The target was ribosomal RNA large subunit methyltransferase F from Enterobacteriaceae, possibly a single domain of it. The site combined a helical face with neighbouring strands, where nonpolar side chains lay among charged ones.

Target sequence: MLNFGGQQQELWCEGGEVAFITQMIAESQQFGRQVKWFTSLVSRGDNLPPLYRALTDVGAVKVVKKEMAQGNKQSRFIAWTFMDEAKRRRAL

Starting antibody Fv, heavy and light chains: VH: EVKLQESGPGLVAPSQSLSITCTVSGFSLTSYAVNWVRQPPGKGLEWLGMIWYGGSTAYNSALKSRLSISKDNSKSQVFLKMNSLQTDDTARYYCARMDEEDDNGEMDYWGQGTSVTVSS VL: DIELTQSPASLAVSLGQRATISCRASKSLRDDYLDMLFWYQQKPGQPPKLLIYLAIARASGVPDRFWGSGSGTDFTLNIHPVEEEDAATYYCQHGLERPFTFGAGTKLEIK

In silico complex, binder last:
Amino acid sequence: MLNFGGQQQELWCEGGEVAFITQMIAESQQFGRQVKWFTSLVSRGDNLPPLYRALTDVGAVKVVKKEMAQGNKQSRFIAWTFMDEAKRRRAL
Amino acid sequence: EVKLQESGPGLVAPSQSLSITCTVSGFSLTSYAVNWVRQPPGKGLEWLGMIWYGGSTAYNSALKSRLSISKDNSKSQVFLKMNSLQTDDTARYYCARMDEEDDNGEMDYWGQGTSVTVSS
Amino acid sequence: DIELTQSPASLAVSLGQRATISCRASKSLRDDYLDMLFWYQQKPGQPPKLLIYLAIARASGVPDRFWGSGSGTDFTLNIHPVEEEDAATYYCQHGLERPFTFGAGTKLEIK
């Protein structure tokens, strides 16, 4: 939570949604054997392409996108996994 | 592991019908769609049609009147039937799995294909 | 039906160089901020193998020297550095609506 003041605070929040979710994607990799699905809300559709690139860079094997509605806002939910289909079935 | 395997007649006479079976394993036909794609010798890929996990179908516009796709979920089999074969139907026929959750149209796993030659 | 035009029809590239393959769609493939375009690699005697989905995302196990880009109607597949095993035919395919269609293919040779 940062205010909307000058250039330095904008740099501190740099990247916004893409930067935060990209960091989550990078950190999720270490838990890929333990967690079946990771999820995140993506409020801006324009952020999907760079997030999909980030997902492939960390080796996510499956990504799912679902559209959501929240009042007058349109957003979507992404889920990703590092487990292949056979492993996901066994991990239940 | 996900696998698809096509089985067909090899050689078919002109004007006859083609029947090919795609046997799948490692996934359920109630959760994934299956596409049929053919490739004439030395030529590119041509989409023939598909069957959704719920059983509805869609077909190549030019071939629609000659094609029928069905499946048996309990046997893990998808069937392609094509009527009124001609020599230009000679091709390798593939079945390919499609991700049901996104319905994006990508075919992530393919069988090795089965060769069909239409000749007297 | 949506037409996909690939160019060039064939190209020869030296080891370690860049190969660039183009796919142009007759209408925009954009749906919900992502482009419904896919790239496949097919080596002789093998089925096609999915390389790139949604124009930009590498399929599992695909090396990062394969790079998809573009949006709307104009898409490229880049291979850099080109390696001996990349000799194959590459196809684009759209998934926006039925019927699905493929480009005519681009044959990559290593010279």

Numbering runs sequentially along each chain. All structures and effects on binding here are a prediction model's presumably sensible guesses, and none was measured.

At the start, the light chain covered the helical face around target Pro49, Tyr52 and Arg53, while the heavy chain reached target Lys62, Val64, Glu85 and Arg89.

## Variant 1: heavy 99, light 58

Changing heavy aspartate 99 to threonine and light arginine 58 to lysine made binding less likely, by the model. Asp99 had formed a salt bridge with target Lys62, while Arg58 had paired with target Asp57 and rested against Thr56. Threonine lacks the charge, and lysine has fewer hydrogen-bonding groups than arginine. The model could not place the variant reliably, so its contacts were unknown.

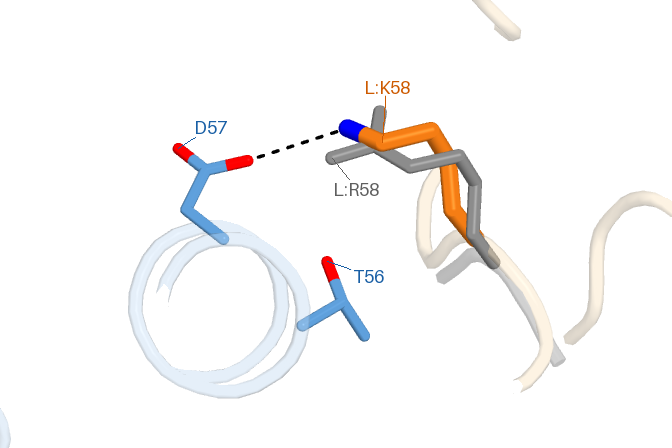
Light arginine 58 to lysine near target Thr56 and Asp57, with the old side chain gray, the new one orange and the target blue. Throughout, dashed lines are the polar contacts of just the one model drawn; the text goes by what most predictions agree on, which may be fewer bonds.

## Variant 2: heavy 27, light 53

With heavy phenylalanine 27 to asparagine and light tyrosine 53 to valine, the model judged binding less likely. Phe27 had only grazed target Glu85, but Tyr53 had lain against target Tyr52. No dependable complex emerged, perhaps because an aromatic ring was missed at either position.

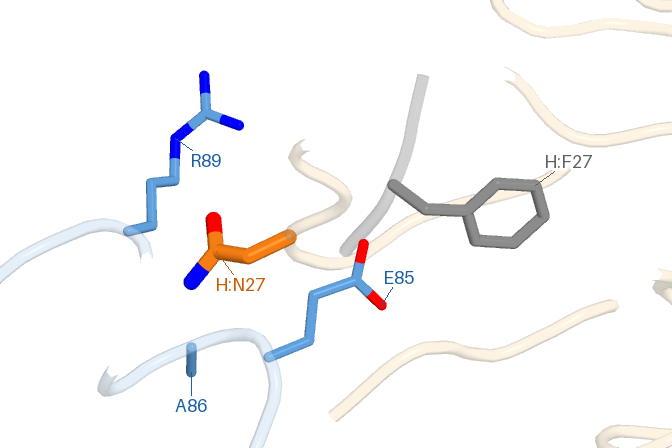
Heavy phenylalanine 27 to asparagine near target Glu85, Ala86 and Arg89.

## Variant 3: heavy 27, light 58

Heavy phenylalanine 27 to tyrosine with light arginine 58 to glutamine was much less likely to bind, by the model. Tyrosine kept the ring near target Glu85, but neutral glutamine could not replace the salt bridge to target Asp57. The binder's position became uncertain.

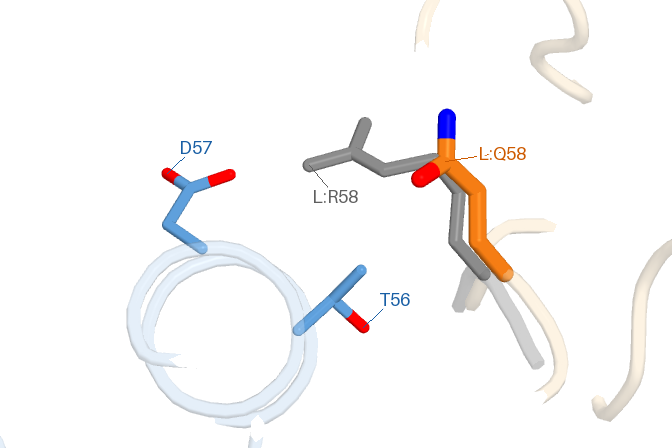
Light arginine 58 to glutamine near target Thr56 and Asp57.

## Variant 4: light 58 and 60

Light arginine 58 to threonine and serine 60 to arginine sharply lowered the predicted likelihood of binding. The charge facing target Asp57 was gone, and a long, charged side chain replaced the serine against target Val61. Either might explain why the model found no settled arrangement.

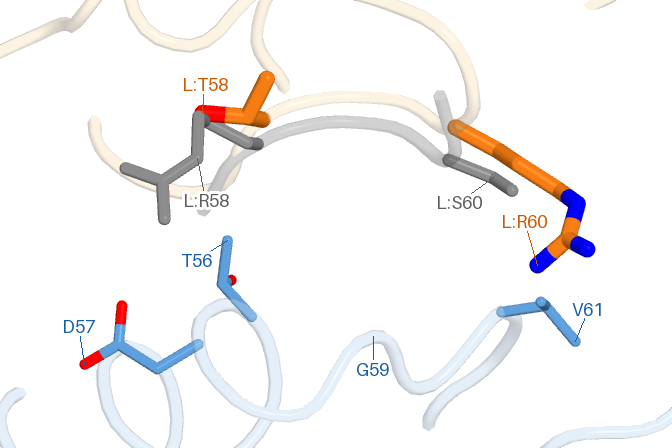
Light arginine 58 to threonine and serine 60 to arginine near target Thr56, Asp57 and Val61.

## Variant 5: heavy 99, light 58 and 60

Three substitutions, heavy aspartate 99 to threonine, light arginine 58 to proline and light serine 60 to threonine, left binding far less likely in the model. The partners of target Lys62 and Asp57 both lost their charge, proline constrained the backbone, and threonine added bulk by target Val61. The docking was unreliable.

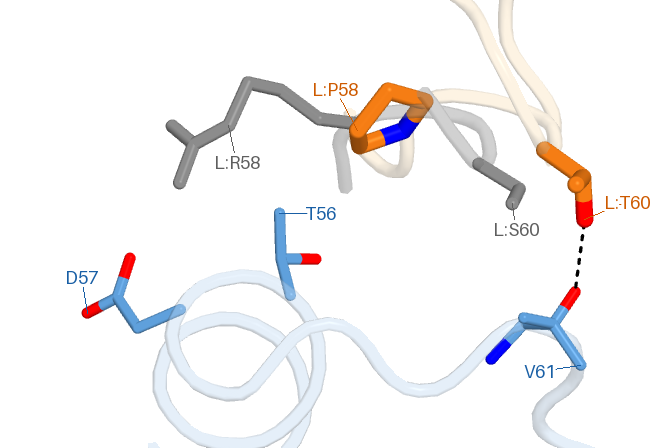
Light arginine 58 to proline and serine 60 to threonine near target Thr56, Asp57 and Val61.

## Variant 6: heavy 99 and 102, light 58

Heavy aspartates 99 and 102 each became asparagine and light arginine 58 became alanine, and the model rated binding much less likely. Asp102 had merely brushed target Val63, Val64 and Lys65. The loss of charges facing target Lys62 and Asp57 seemed a likelier reason for the unresolved complex.

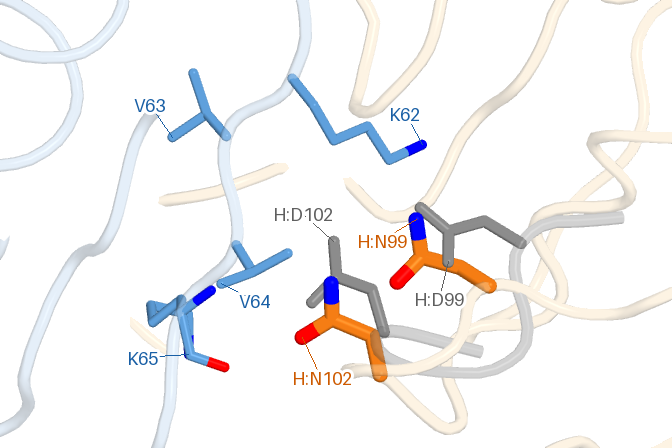
Heavy aspartates 99 and 102 to asparagine near target Lys62, Val63, Val64 and Lys65.

## Variant 7: light 34 and 58

Light leucine 34 to tyrosine with arginine 58 to asparagine was far less likely to bind, by the model. Leu34 had nestled among target Leu48, Pro49, Tyr52 and Lys65, where a larger ring might not fit. Asparagine also gave up the charge facing target Asp57, and no trustworthy placement resulted.

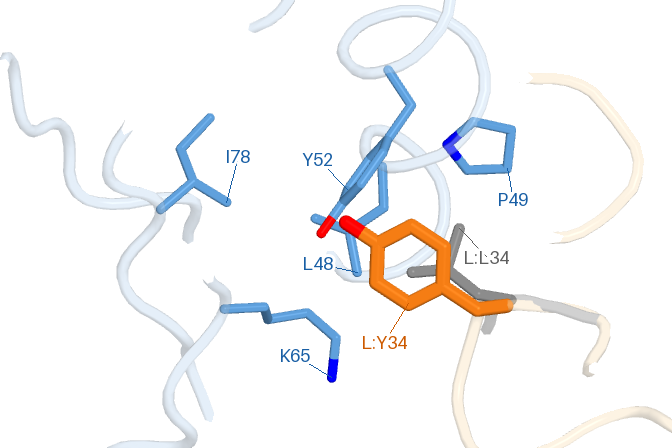
Light leucine 34 to tyrosine, overlaid on the earlier pose, near target Leu48, Pro49, Tyr52 and Lys65.

## Variant 8: light 33 and 60

After light tyrosine 33 to lysine and serine 60 to arginine, predicted binding was much less likely. Tyr33 had covered target Gly45 and Asp46, and Ser60 had met target Val61. Flexible, charged side chains may have suited these close contacts poorly, though the model offered no firm structure to check.

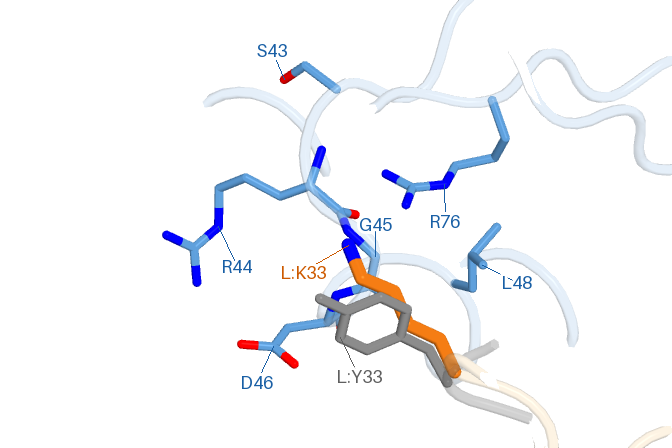
Light tyrosine 33 to lysine, overlaid on the earlier pose, near target Gly45, Asp46 and Leu48.

## Variant 9: heavy 97, light 34 and 53

The model found binding far less likely with heavy arginine 97 to histidine, light leucine 34 to tyrosine and light tyrosine 53 to phenylalanine. Histidine, shorter and mostly neutral, was probably a poor replacement in the salt bridge to target Glu85. The other substitutions altered two neighbours of target Tyr52, and the binder's orientation was left in doubt.

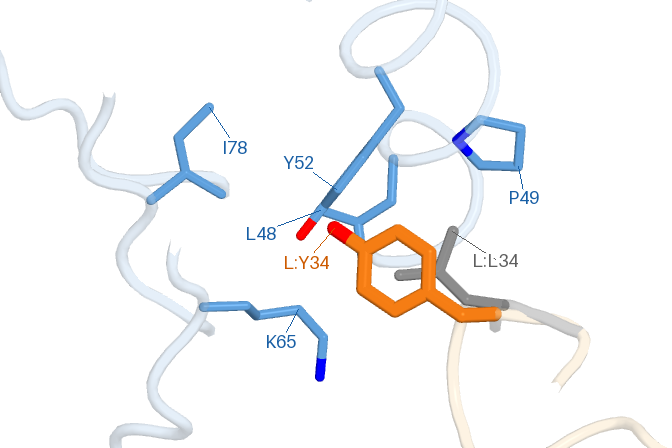
Light leucine 34 to tyrosine, overlaid on the earlier pose, near target Leu48, Pro49, Tyr52 and Lys65.

## Variant 10: light 34 and 53

Light leucine 34 to valine and tyrosine 53 to isoleucine made binding much less likely, by the model. Both positions had touched target Tyr52, and both stayed hydrophobic, yet no convincing complex formed. Shape and reach apparently mattered as well.

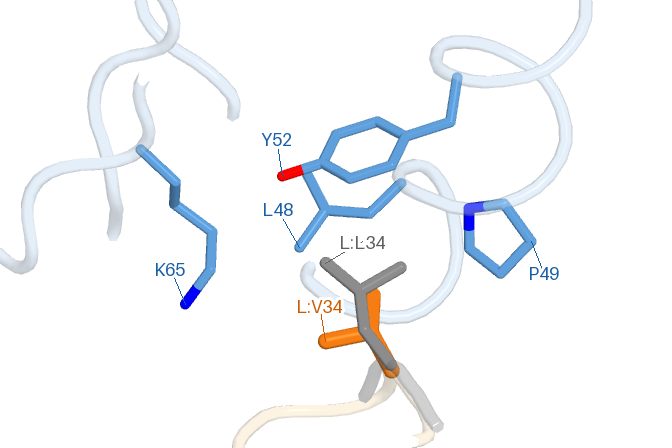
Light leucine 34 to valine near target Leu48, Pro49, Tyr52 and Lys65.

## Variant 11: light 33 and 34

With light tyrosine 33 to histidine and leucine 34 to lysine, the modelled chance of binding fell steeply. Histidine offered target Gly45 and Asp46 a smaller ring, while lysine brought positive charge to a largely nonpolar patch beside target Lys65. The new contacts could not be established.

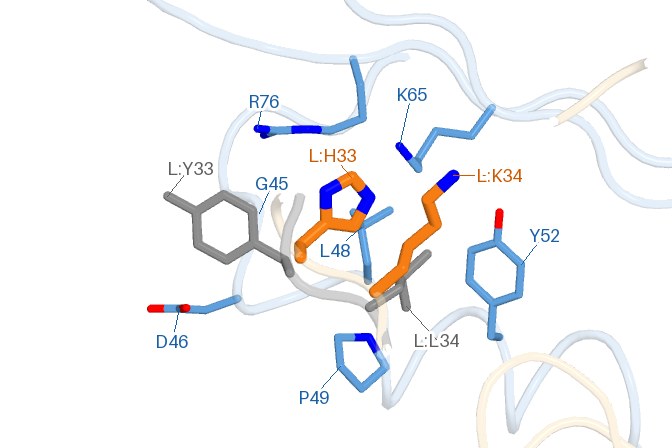
Light tyrosine 33 to histidine and leucine 34 to lysine, overlaid on the earlier pose, near target Asp46, Leu48, Tyr52 and Lys65.

## Variant 12: heavy 33, light 56

Heavy alanine 33 to isoleucine with light isoleucine 56 to valine was less likely to bind, by the model. Neither heavy residue made lasting target contact. Valine still met target Pro49 and Arg53, but light Ser60 lost touch with target Val61, suggesting a small shift. The starting sequence remained the working design.

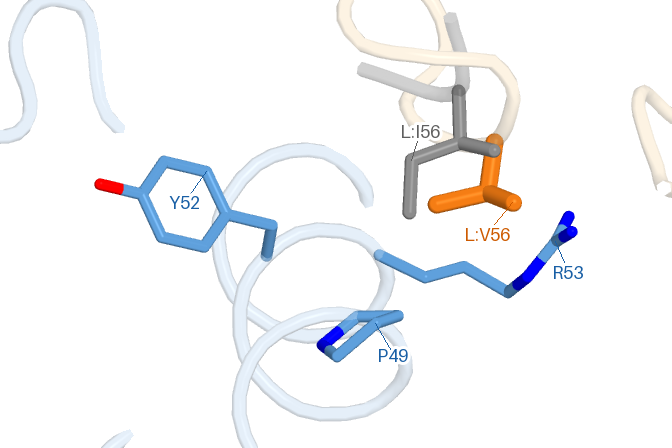
Light isoleucine 56 to valine near target Pro49, Tyr52 and Arg53.

## Variant 13: heavy 26 and 32

Heavy glycine 26 to serine with tyrosine 32 to glutamine was more likely to bind, by the model, and became the working design. Hydrogen bonds from the Gly26 backbone to target Arg89 and from Tyr32 to target Glu85 disappeared. Elsewhere, heavy Glu106 gained a salt bridge with target Lys62, and light Tyr53 a hydrogen bond to the target Val63 backbone. These may have outweighed the losses and a new approach of heavy Asp108 to the similarly charged target Glu85.

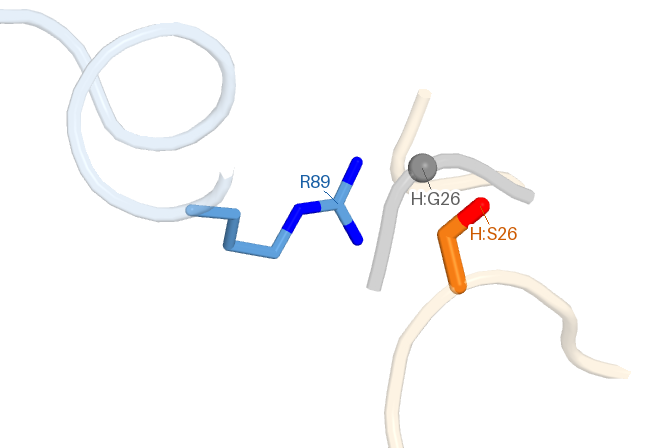
Heavy glycine 26 to serine near target Arg89.

## Variant 14: heavy 101, light 33

Heavy glutamate 101 to aspartate and light tyrosine 33 to histidine made binding less likely than for the new working design, by the model. Aspartate lost glutamate's faint contacts with target Trp37, Lys62 and Val64. Histidine stayed against target Gly45 and Asp46 and hydrogen-bonded to the latter, while light Asp32 gained a salt bridge with target Arg76. The contacts did not explain the decline.

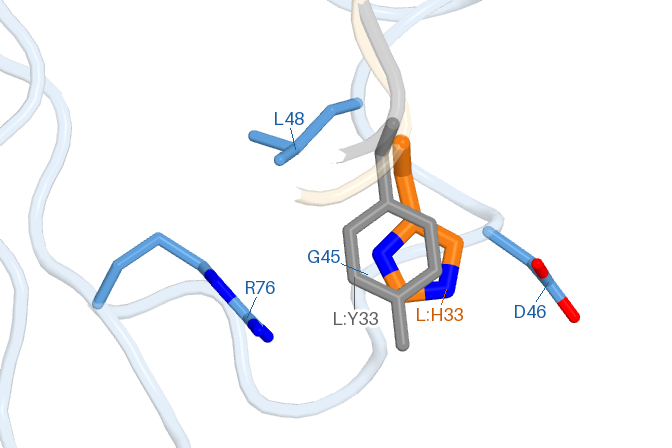
Light tyrosine 33 to histidine near target Gly45, Asp46, Leu48 and Arg76.

## Variant 15: light 33 and 56

Light tyrosine 33 to phenylalanine and isoleucine 56 to methionine left predicted binding far less likely. One removed a hydroxyl from the ring over target Gly45 and Asp46. The other put a flexible chain where branched isoleucine had fitted against target Pro49, Tyr52 and Arg53. Conservative as both looked, the model could no longer position the binder with confidence.

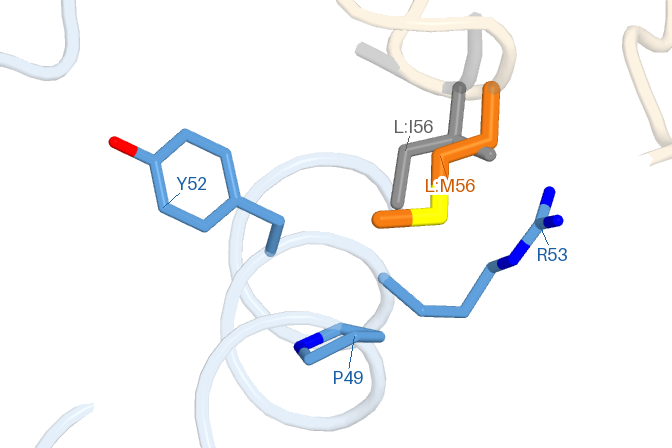
Light isoleucine 56 to methionine near target Pro49, Tyr52 and Arg53.

## Variant 16: heavy 101, light 60

The model rated binding more likely with heavy glutamate 101 to aspartate and light serine 60 to glycine, and both were kept. Asp101 again made no steady contact, and glycine only skimmed target Val61. Glycine may have let the loop settle, but the contacts gave no clear reason. Since variant 14 shared Asp101, the accompanying light substitution apparently made the difference.

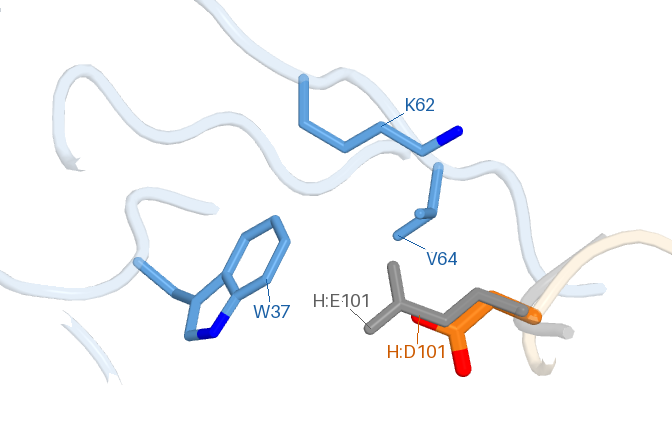
Heavy glutamate 101 to aspartate near target Trp37, Lys62 and Val64.

## Variant 17: heavy 26, light 31 and 32

Heavy serine 26 to tryptophan, light aspartate 31 to lysine and light aspartate 32 to glutamate made binding more likely, by the model, and entered the working design. Ser26 had by then formed a backbone hydrogen bond to target Arg89. Tryptophan packed against that arginine instead, a pairing that suits a broad aromatic ring. Glu32 kept the salt bridge to target Lys65 and leaned on target Glu67 despite their like charges. Position 31 made no steady contact before or after, and no single substitution could be credited.

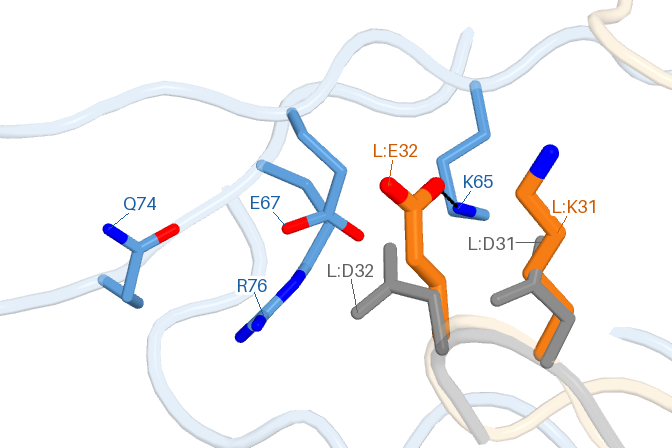
Light aspartate 31 to lysine and aspartate 32 to glutamate near target Lys65, Glu67 and Arg76.

## Variant 18: heavy 102, light 60

With heavy aspartate 102 to leucine and light glycine 60 to serine, binding was much less likely, by the model. Leucine lost aspartate's slight contact with target Lys65, while serine restored packing on target Val61. Heavy Glu106 no longer paired with target Lys62, and light Tyr53 lost its bond to the target Val63 backbone, which plausibly accounted for the fall.

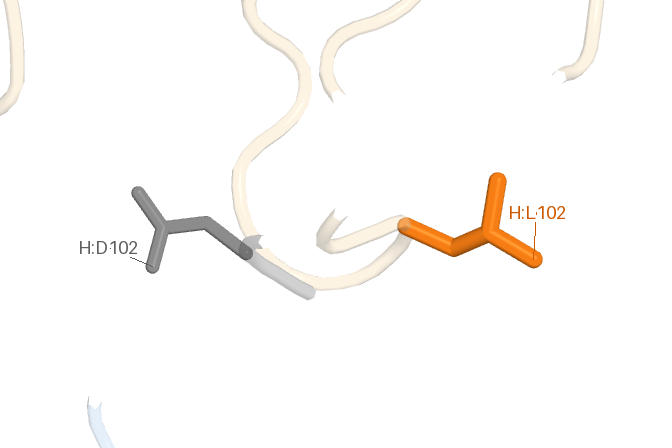
Heavy aspartate 102 to leucine, with the earlier binder overlaid on the new pose and no target residue near enough to draw.

## What the predictions favor

Variant 17 was the best overall, with a confidently modelled interface and a far higher predicted likelihood of binding than the start. It carried heavy Trp26, Gln32 and Asp101, and light Lys31, Glu32 and Gly60.

Final sequences: VH: EVKLQESGPGLVAPSQSLSITCTVSWFSLTSQAVNWVRQPPGKGLEWLGMIWYGGSTAYNSALKSRLSISKDNSKSQVFLKMNSLQTDDTARYYCARMDEDDDNGEMDYWGQGTSVTVSS VL: DIELTQSPASLAVSLGQRATISCRASKSLRKEYLDMLFWYQQKPGQPPKLLIYLAIARAGGVPDRFWGSGSGTDFTLNIHPVEEEDAATYYCQHGLERPFTFGAGTKLEIK

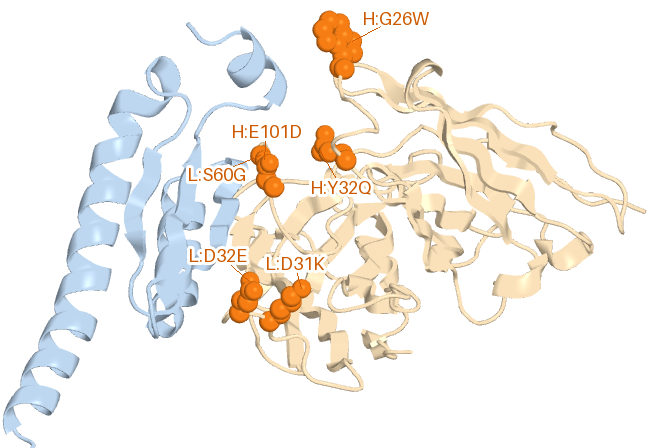
The final complex, with the target pale blue, the binder pale orange and side chains that differ from the start as orange spheres.

On the helical face, the predictions favored closely fitted light-chain side chains: Tyr33 over target Gly45 and Asp46, Leu34 and Leu54 against target Tyr52, and Ile56 and Trp67 against target Arg53. Light Tyr53 supplied a hydrogen bond to the target Val63 backbone, and light Arg58 ended up hydrogen-bonded to target Thr56.

Around this core they favored complementary charges: heavy Asp99 and Glu106 for target Lys62, light Glu32 for target Lys65, and heavy Arg97 for target Glu85. The best design also had heavy Trp26 on target Arg89, heavy Asp101 against target Val64, and no side chain at light 60.

They disfavored variants that neutralized those charges, replaced light Arg58, enlarged light 60, or reshaped light 33, 34, 53 or 56, even conservatively. Because substitutions always came in groups, these preferences for individual positions remained inferences.